The target is acyl carrier protein, with the sequence: MNNILESDVGKRVVAVISKKFNIKEEINGSANFINDFGADSIDVVELIMELEEEFGIEIPAEESEKILTADLAILYIQAHI

The starting antibody Fv, its heavy chain (HC) and light chain (LC) each numbered sequentially, is: VH: DVQLQESGPSLVKPSQTLSLTCSVTGDSIKVKLFSWIRKFPGNRLEYMGYVDAYGGTYYNPSLKSRISITRDTSKNQYYLDLNSVTTEDTATYYCANLQRGYWGQGTLVTVSA VL: DIVLTQSPATLSVTPGNSVSLSCRASQSIGIALHWYQQKSHESPRLLIKYASRLESGIPSRFRGRGRGTRFRLSINSVETEDFGMYFCQQRFTAFRTFGGGTKLEIK

Computed backbone of the complex, before any changes:
């Protein structure tokens, strides 16, 4: 099973997520930002804004509402760069 | 701070192509997605589209057949071309980075015979 | 297309009083609504992102709230520099749309 977290996009996404949530340990790509990291809706919005800035892309809210894990963020970004 | 400035003709004849430039200055390292928005007489705002950091574009469906938004990264410039204009395209045109809330001052373009 | 309907079209107020501006979306947009101010001869100025997040440098007398289809912008104790146009804008889809605006003018 390929670990998309080790891709260039994956490493950059993980860095943004780890900084936002102050996570020191390895991130499980399927961990849910809300349920597993305790994010509220504002935290998720702020994360999406940081990802848009990091990659220079647009993530409309209708798509970002579905992006609740690192794996999903990486897949979305890879498809749009 | 980032500064955006629109430039181009203030008068364009019907059926011609309206061409505008957005020049970006200042600390622009984090400002990578640029939009064009226009304000019609009567204060109605219309989103026209964007170009992203990778040259990807999105265009307003009502304009898609006649709009092009492009970039020149070496000049830090972003361009709007709107083909086949009519008097209904008379507006103040803005370039913007909507993520950070940076807007140019706007340029009034009048389409008149 | 997502239509944003702003009301009232014009709101007259004496400085020092408080006002509330309405924006209604034609479908649910979650919290994906931004508020802009535009004064005469100026560019639009972003006030609030995602319904309630006040932008840096914007006075705390501005407050946004709402979710789904109904949103409000409140201005507590209006000051003379607040007069101008106010627009809501959605970014739920890639095709951003703006409301028709509310003009805030001196009574």
């Amino acid at each position: 099973m390929n670990n998309i977290l080790e891709s260039d996009v994956g490493k950059r996404v993980v860095a943004v997520i780890s900084k936002k949530f102050n996570i020191k340990e390895e991130i499980n790509g399927s961990a849910n930002f809300i349920n597993d990291f305790g994010a509220d809706s504002i935290d998720v919005v702020e994360l999406i804004m940081e990802l848009e800035e990091e990659f220079g892309i647009e993530i409309p809210a209708e798509e970002s509402e579905k992006i609740l894990t690192a794996d999903l963020a990486i897949l979305y970004i890879q498809a749009h760069i | 701070d980032v500064q955006l400035q629109e430039s181009g003709p203030s008068l364009v004849k019907p059926s011609q192509t309206l061409s505008l430039t957005c020049s970006v200055t200042g600390d622009s390292i984090k400002v990578k997605l640029f939009s064009w928005i226009r304000k019609f007489p009567g204060n109605r705002l219309e989103y026209m589209g964007y170009v992203d950091a990778y040259g990807g574009t999105y265009y307003n469906p009502s304009l898609k057949s006649r709009i092009s938004i492009t970039r020149d990264t070496s000049k830090n410039q972003y361009y709007l071309d709107l083909n086949s204009v009519t008097t209904e395209d008379t507006a103040t045109y803005y370039c913007a980075n909507l993520q950070r809330g940076y807007w140019g001052q706007g340029t009034l373009v009048t389409v008149s015979a | 297309d997502i239509v944003l309907t702003q009301s009232p079209a014009t709101l007259s107020v004496t400085p020092g009083n408080s006002v509330s501006l309405s924006c209604r979306a034609s479908q649910s947009i979650g919290i994906a609504l931004h508020w802009y101010q535009q004064k005469s001869h100026e560019s639009p100025r972003l006030l609030i992102k995602y319904a309630s997040r006040l932008e840096s440098g914007i006075p705390s007398r501005f407050r946004g709230r709402g979710r789904g289809t109904r949103f409000r912008l409140s201005i507590n104790s209006v000051e003379t520099e607040d007069f101008g146009m106010y627009f809501c804008q959605q970014r739920f889809t890639a095709f951003r749309t703006f409301g028709g605006g509310t003009k805030l003018e001196i009574k």

All structures and binding outcomes here are computed predictions, and none has been checked by experiment.

The first step puts serine in place of HC Arg100, a CDR-H3 residue that forms a salt bridge with the target's Glu53. Introducing serine leaves the predicted affinity about the same, and the starting design remains the incumbent. Ser100 makes no steady contact, while HC Leu33 picks up the target's Gly56. The salt bridge appears to contribute little.

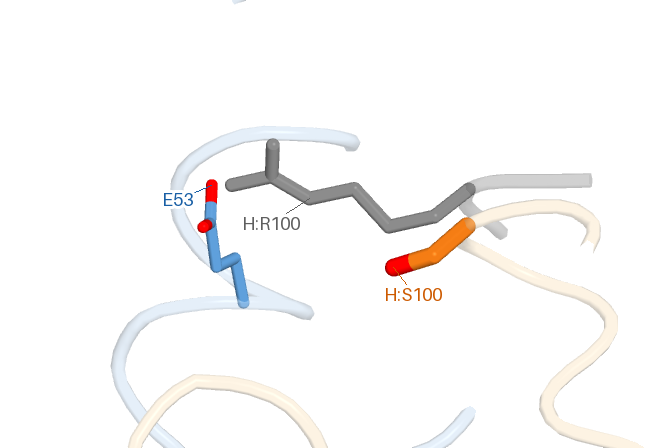
Serine (orange) in place of HC Arg100 (gray), with the target's Glu53 (blue). Throughout, dashed lines are the polar contacts of just the one model drawn; the description keeps to bonds found in a majority of the models.

Next comes tyrosine in place of LC Arg91 in CDR-L3. The arginine pairs with the target's Glu52 and Glu58 and hydrogen-bonds to the backbone at Ile59 and Ala61. The variant is predicted to be a worse binder than the incumbent and is dropped. Tyr91 lies against the target's Met49 and Ala61 but keeps none of those polar bonds. A neutral ring is probably a poor substitute for a positive charge beside these carboxylates.

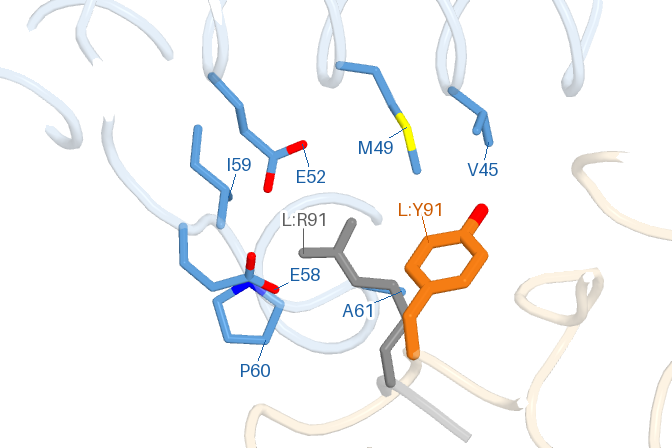
Tyrosine in place of LC Arg91, with target residues including Met49, Glu52, Glu58 and Ala61.

One position along, the step is tyrosine in place of LC Phe92, which rests on the target's Ala61 and Glu62 and bonds to them backbone to backbone. Relative to the incumbent, tyrosine seems to favor complex formation in the model, and it is carried forward. It keeps those contacts and adds packing and a hydrogen bond with the target's Glu65. Elsewhere, LC Thr93 meets Glu62 and LC Arg91 lets go of Glu58. The hydroxyl may help, but with neighbors shifting too, the gain cannot be pinned on its bond.

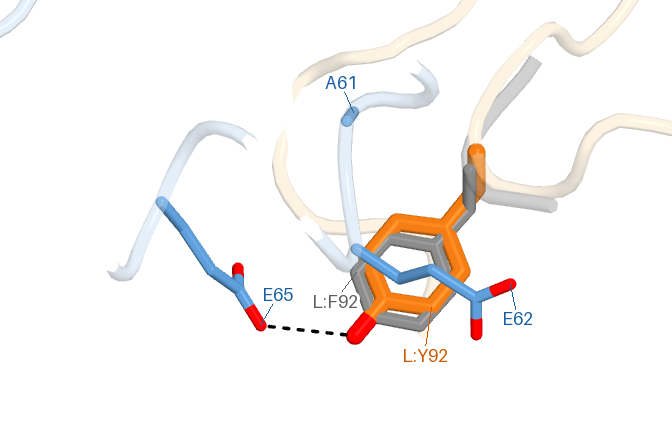
Tyrosine in place of LC Phe92, with the target's Ala61, Glu62 and Glu65.

In CDR-H2, the step is histidine in place of HC Tyr54, which hydrogen-bonds to the backbone of the target's Phe55 and lies against Ile57 and Ile81. Histidine versus the incumbent: weaker predicted binding, so tyrosine stays. His54 touches the target's His80 and Ile81, giving up Phe55 and Ile57. The smaller, more polar ring probably cannot both cover the isoleucines and reach the backbone.

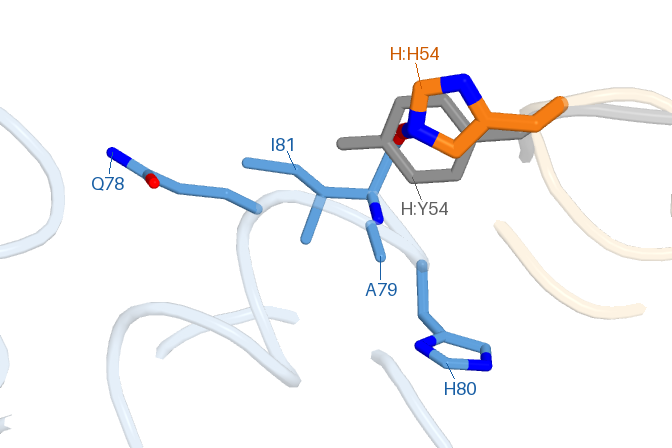
Histidine in place of HC Tyr54, the old binder laid onto the new pose, with the target's Gln78, Ala79, His80 and Ile81.

The following step tries leucine in place of the same HC Tyr54, with its backbone bond and isoleucine contacts. The predicted effect on binding is strongly negative, and leucine is discarded. The complex no longer settles into a reliable arrangement, so no new contacts can be described. Hydrophobicity alone seems insufficient here.

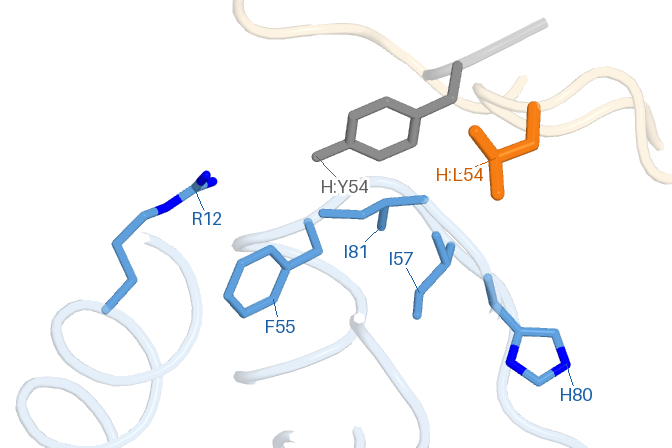
Leucine in place of HC Tyr54, with target residues including Phe55, Ile57 and Ile81.

Back in CDR-L3, the replacement is lysine in place of LC Arg91, which now bridges to the target's Glu52 and bonds to the backbone at Ile59 and Ala61. Introducing lysine increases the predicted affinity, and this design becomes the incumbent. Lys91 keeps the Glu52 and Ala61 bonds, loses the one to Ile59 and settles against Glu58. The slimmer side chain may fit more easily while supplying the charge that tyrosine lacks.

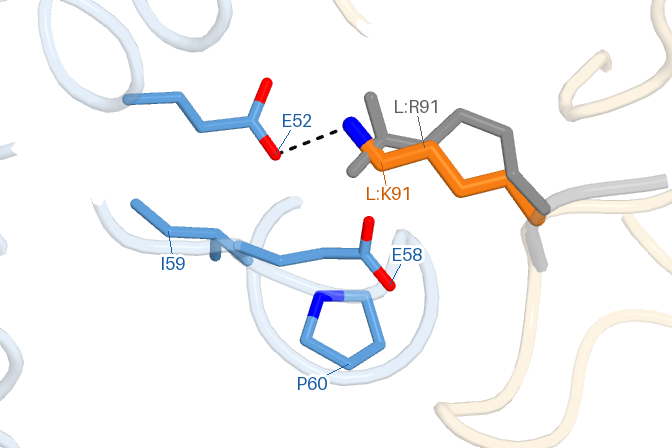
Lysine in place of LC Arg91, with the target's Glu52, Glu58, Ile59 and Pro60.

Nearby, the step is arginine in place of LC Thr93, which leans on the target's Glu62. The variant is predicted to bind about as well as the incumbent, and threonine stays. Arg93 adds a salt bridge to Glu62, while HC Lys30 loses a contact it has in the incumbent with the target's Glu53. The new ion pair may barely repay the cost of shedding water.

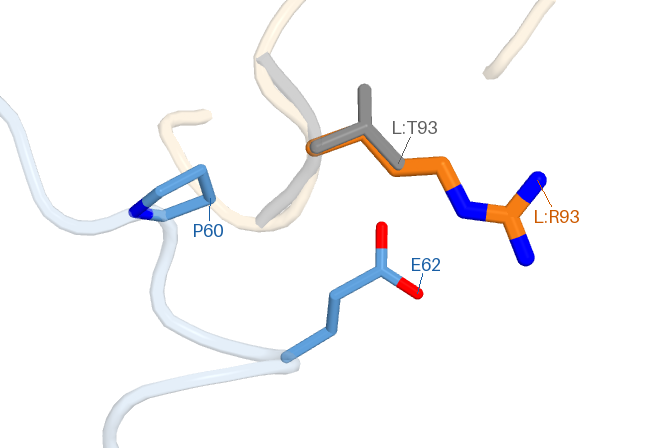
Arginine in place of LC Thr93, with the target's Pro60 and Glu62.

Two replacements then come together: methionine in place of LC Tyr50 and phenylalanine in place of LC Tyr92. Tyr50, in CDR-L2, covers the target's Val45 and Met49, and Tyr92 engages Ala61, Glu62 and Glu65. Relative to the incumbent, the pair seems to disfavor complex formation in the model, and neither is kept. Met50 touches the same residues as before, whereas Phe92 loses Glu65. Either the flexible methionine or the missing hydroxyl could be responsible, and this step alone cannot separate them.

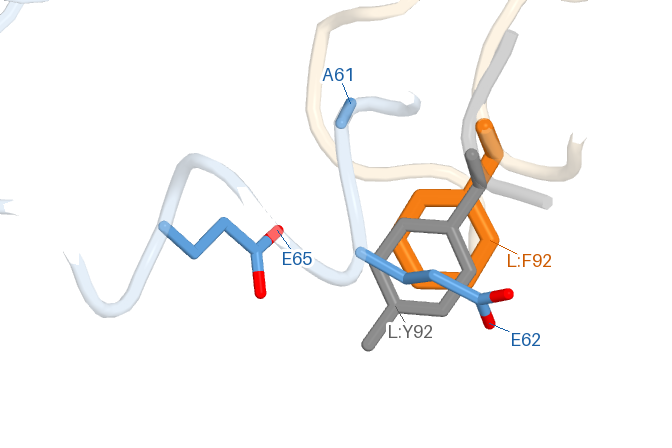
Phenylalanine in place of LC Tyr92, with the target's Ala61, Glu62 and Glu65.

In CDR-L1, the step is tyrosine in place of LC Ala32, which only grazes the target's Ala61. Tyrosine versus the incumbent: far weaker predicted binding, so alanine stays. The ring reaches the target's Val45 and Ala61, but LC Arg53 loses its salt bridge to Glu46, and LC Lys91 shifts into one with Glu58. The added bulk probably crowds the interface and displaces its neighbors.

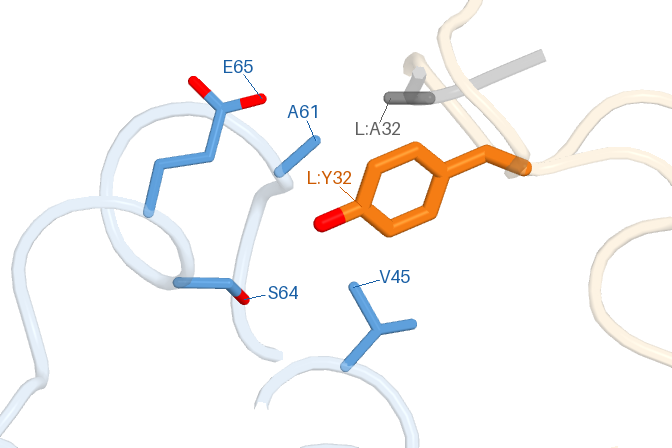
Tyrosine in place of LC Ala32, with the target's Val45, Ala61, Ser64 and Glu65.

Next is tyrosine in place of LC Arg96, a CDR-L3 residue that forms a salt bridge with the target's Glu58. The predicted effect on binding is negative, and the incumbent stands. Tyr96 hydrogen-bonds to Glu58 and lies against it, and LC Lys91 takes over the salt bridge. That apparently does not compensate, suggesting that this acidic spot prefers positive charge at both positions.

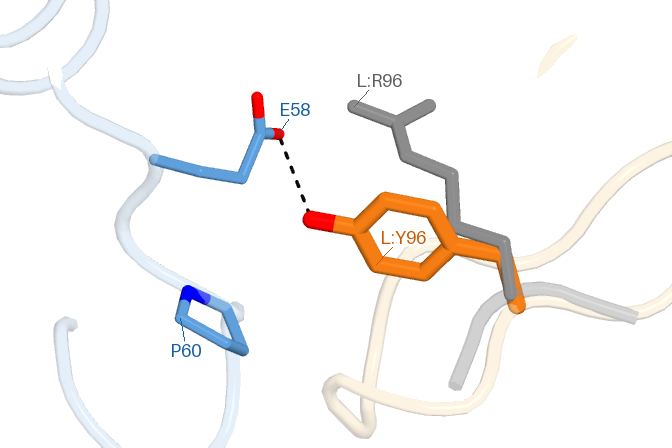
Tyrosine in place of LC Arg96, with the target's Glu58 and Pro60.

The target's Glu58 also touches HC Tyr50 in CDR-H2, and the step is tryptophan in place of that tyrosine. Introducing tryptophan lowers the predicted affinity, so it is not retained. Trp50 still rests on Glu58 and finds no new partner, while LC Thr93 slips off Glu62. The larger ring may nudge the pose, though the contacts do not clearly explain the loss.

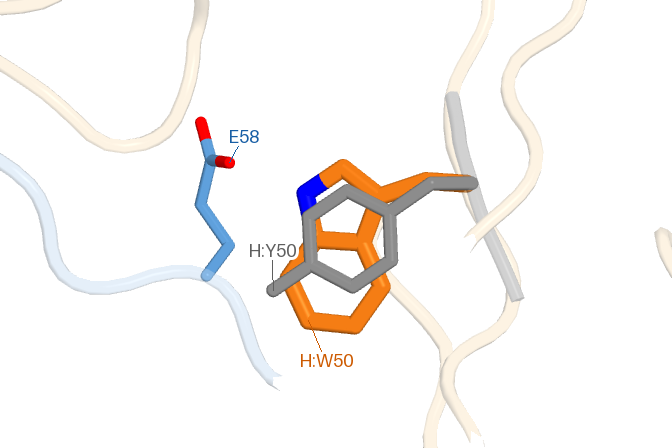
Tryptophan in place of HC Tyr50, with the target's Glu58.

Phenylalanine in place of LC Tyr92 now comes alone, at the residue that meets the target's Ala61, Glu62 and Glu65. The variant is predicted to be about as good a binder as the incumbent, which keeps its tyrosine. Phe92 holds Ala61 and Glu62 and loses Glu65. That bond thus seems dispensable with LC Lys91 present, despite tyrosine's earlier gain. The result also points to LC Met50 as the likelier liability in the earlier pair.

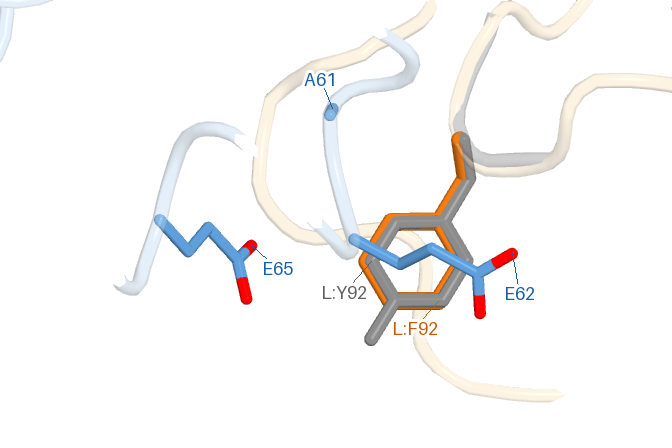
Phenylalanine in place of LC Tyr92, with the target's Ala61, Glu62 and Glu65.

The next step combines phenylalanine in place of HC Tyr54 with methionine in place of LC Thr93. The tyrosine contacts the target's Phe55 backbone, Ile57 and Ile81, and the threonine contacts Glu62. Relative to the incumbent, the pair seems to strongly disfavor complex formation in the model, and it is dropped. Phe54 keeps both isoleucines but cannot bond to Phe55, and Met93 only brushes Pro60 and Glu62. A need for the hydroxyl would fit the histidine and leucine results, but methionine may share the blame.

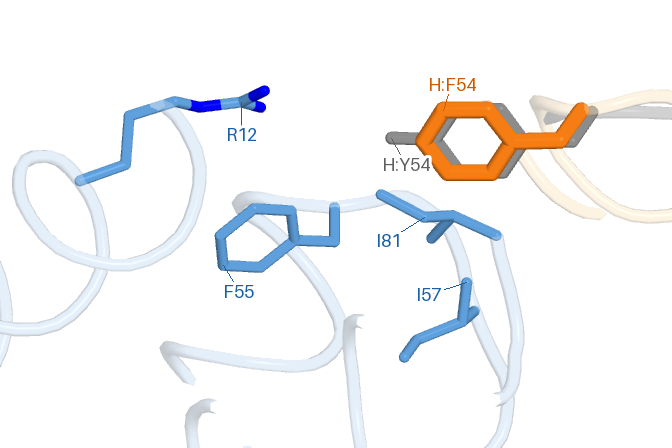
Phenylalanine in place of HC Tyr54, with the target's Arg12, Phe55, Ile57 and Ile81.

Another step puts leucine in place of both HC Gln99, in CDR-H3, and LC Arg53, in CDR-L2. The glutamine currently touches the target's Glu52 and bonds to the Ile57 backbone, while the arginine pairs with Glu46 and touches Met49. The leucines versus the incumbent: stronger predicted binding, and both are carried forward. HC Leu99 lies against the target's Met49, Glu52 and Glu53, and LC Leu53 reaches Ile42. Covering nonpolar helix surface plausibly outweighs the lost polar bonds, though neither leucine can be credited alone.

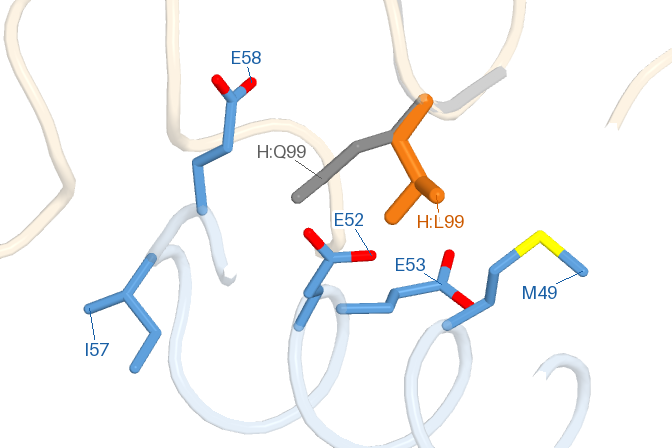
Leucine in place of HC Gln99, with the target's Met49, Glu52, Glu53, Ile57 and Glu58.

Then come leucine in place of HC Tyr54 and valine in place of LC Ala32. The tyrosine still engages the target's Phe55, Ile57 and Ile81, and the alanine just skims Ala61. The predicted effect on binding is strongly negative, and the incumbent stands. No dependable pose emerges. HC Leu54 does the same on its own, so little can be inferred about valine.

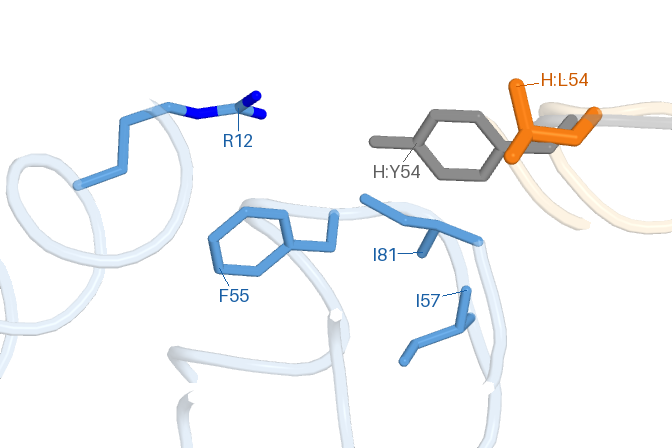
Leucine in place of HC Tyr54, with the target's Arg12, Phe55, Ile57 and Ile81.

The best design overall carries HC Leu99 with LC Leu53, Lys91 and Tyr92. It has a confidently modelled interface and is predicted to bind far better than the start. Its sequence is: VH: DVQLQESGPSLVKPSQTLSLTCSVTGDSIKVKLFSWIRKFPGNRLEYMGYVDAYGGTYYNPSLKSRISITRDTSKNQYYLDLNSVTTEDTATYYCANLLRGYWGQGTLVTVSA VL: DIVLTQSPATLSVTPGNSVSLSCRASQSIGIALHWYQQKSHESPRLLIKYASLLESGIPSRFRGRGRGTRFRLSINSVETEDFGMYFCQQKYTAFRTFGGGTKLEIK

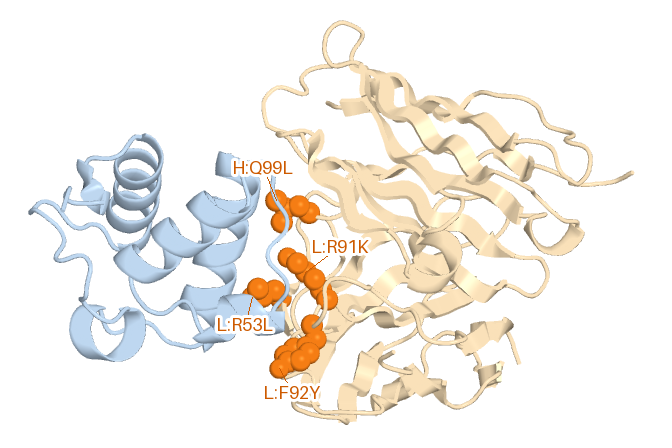
The final complex, with the target pale blue, the binder pale orange and the side chains that differ from the start as orange spheres.

Against this target, the predictions favor positive charge at the acidic Glu52 and Glu58, supplied by lysine at LC 91 and arginine at LC 96. They favor tyrosine at HC 54, covering the target's Ile57 and Ile81 while bonding to the Phe55 backbone. Along the helix bearing the target's Ile42, Val45 and Met49, they favor nonpolar contact from LC Tyr50 and the leucines at HC 99 and LC 53, which are supported only as a pair. At LC 92, either aromatic residue serves against the target's Ala61 and Glu62 once LC Lys91 is present.

Salt bridges from HC 100 and LC 93 make little predicted difference, so not every target glutamate needs a charged partner. The predictions argue against a bulky ring at LC 32, tryptophan at HC 50, neutral tyrosine at LC 91 or LC 96, and giving up HC Tyr54.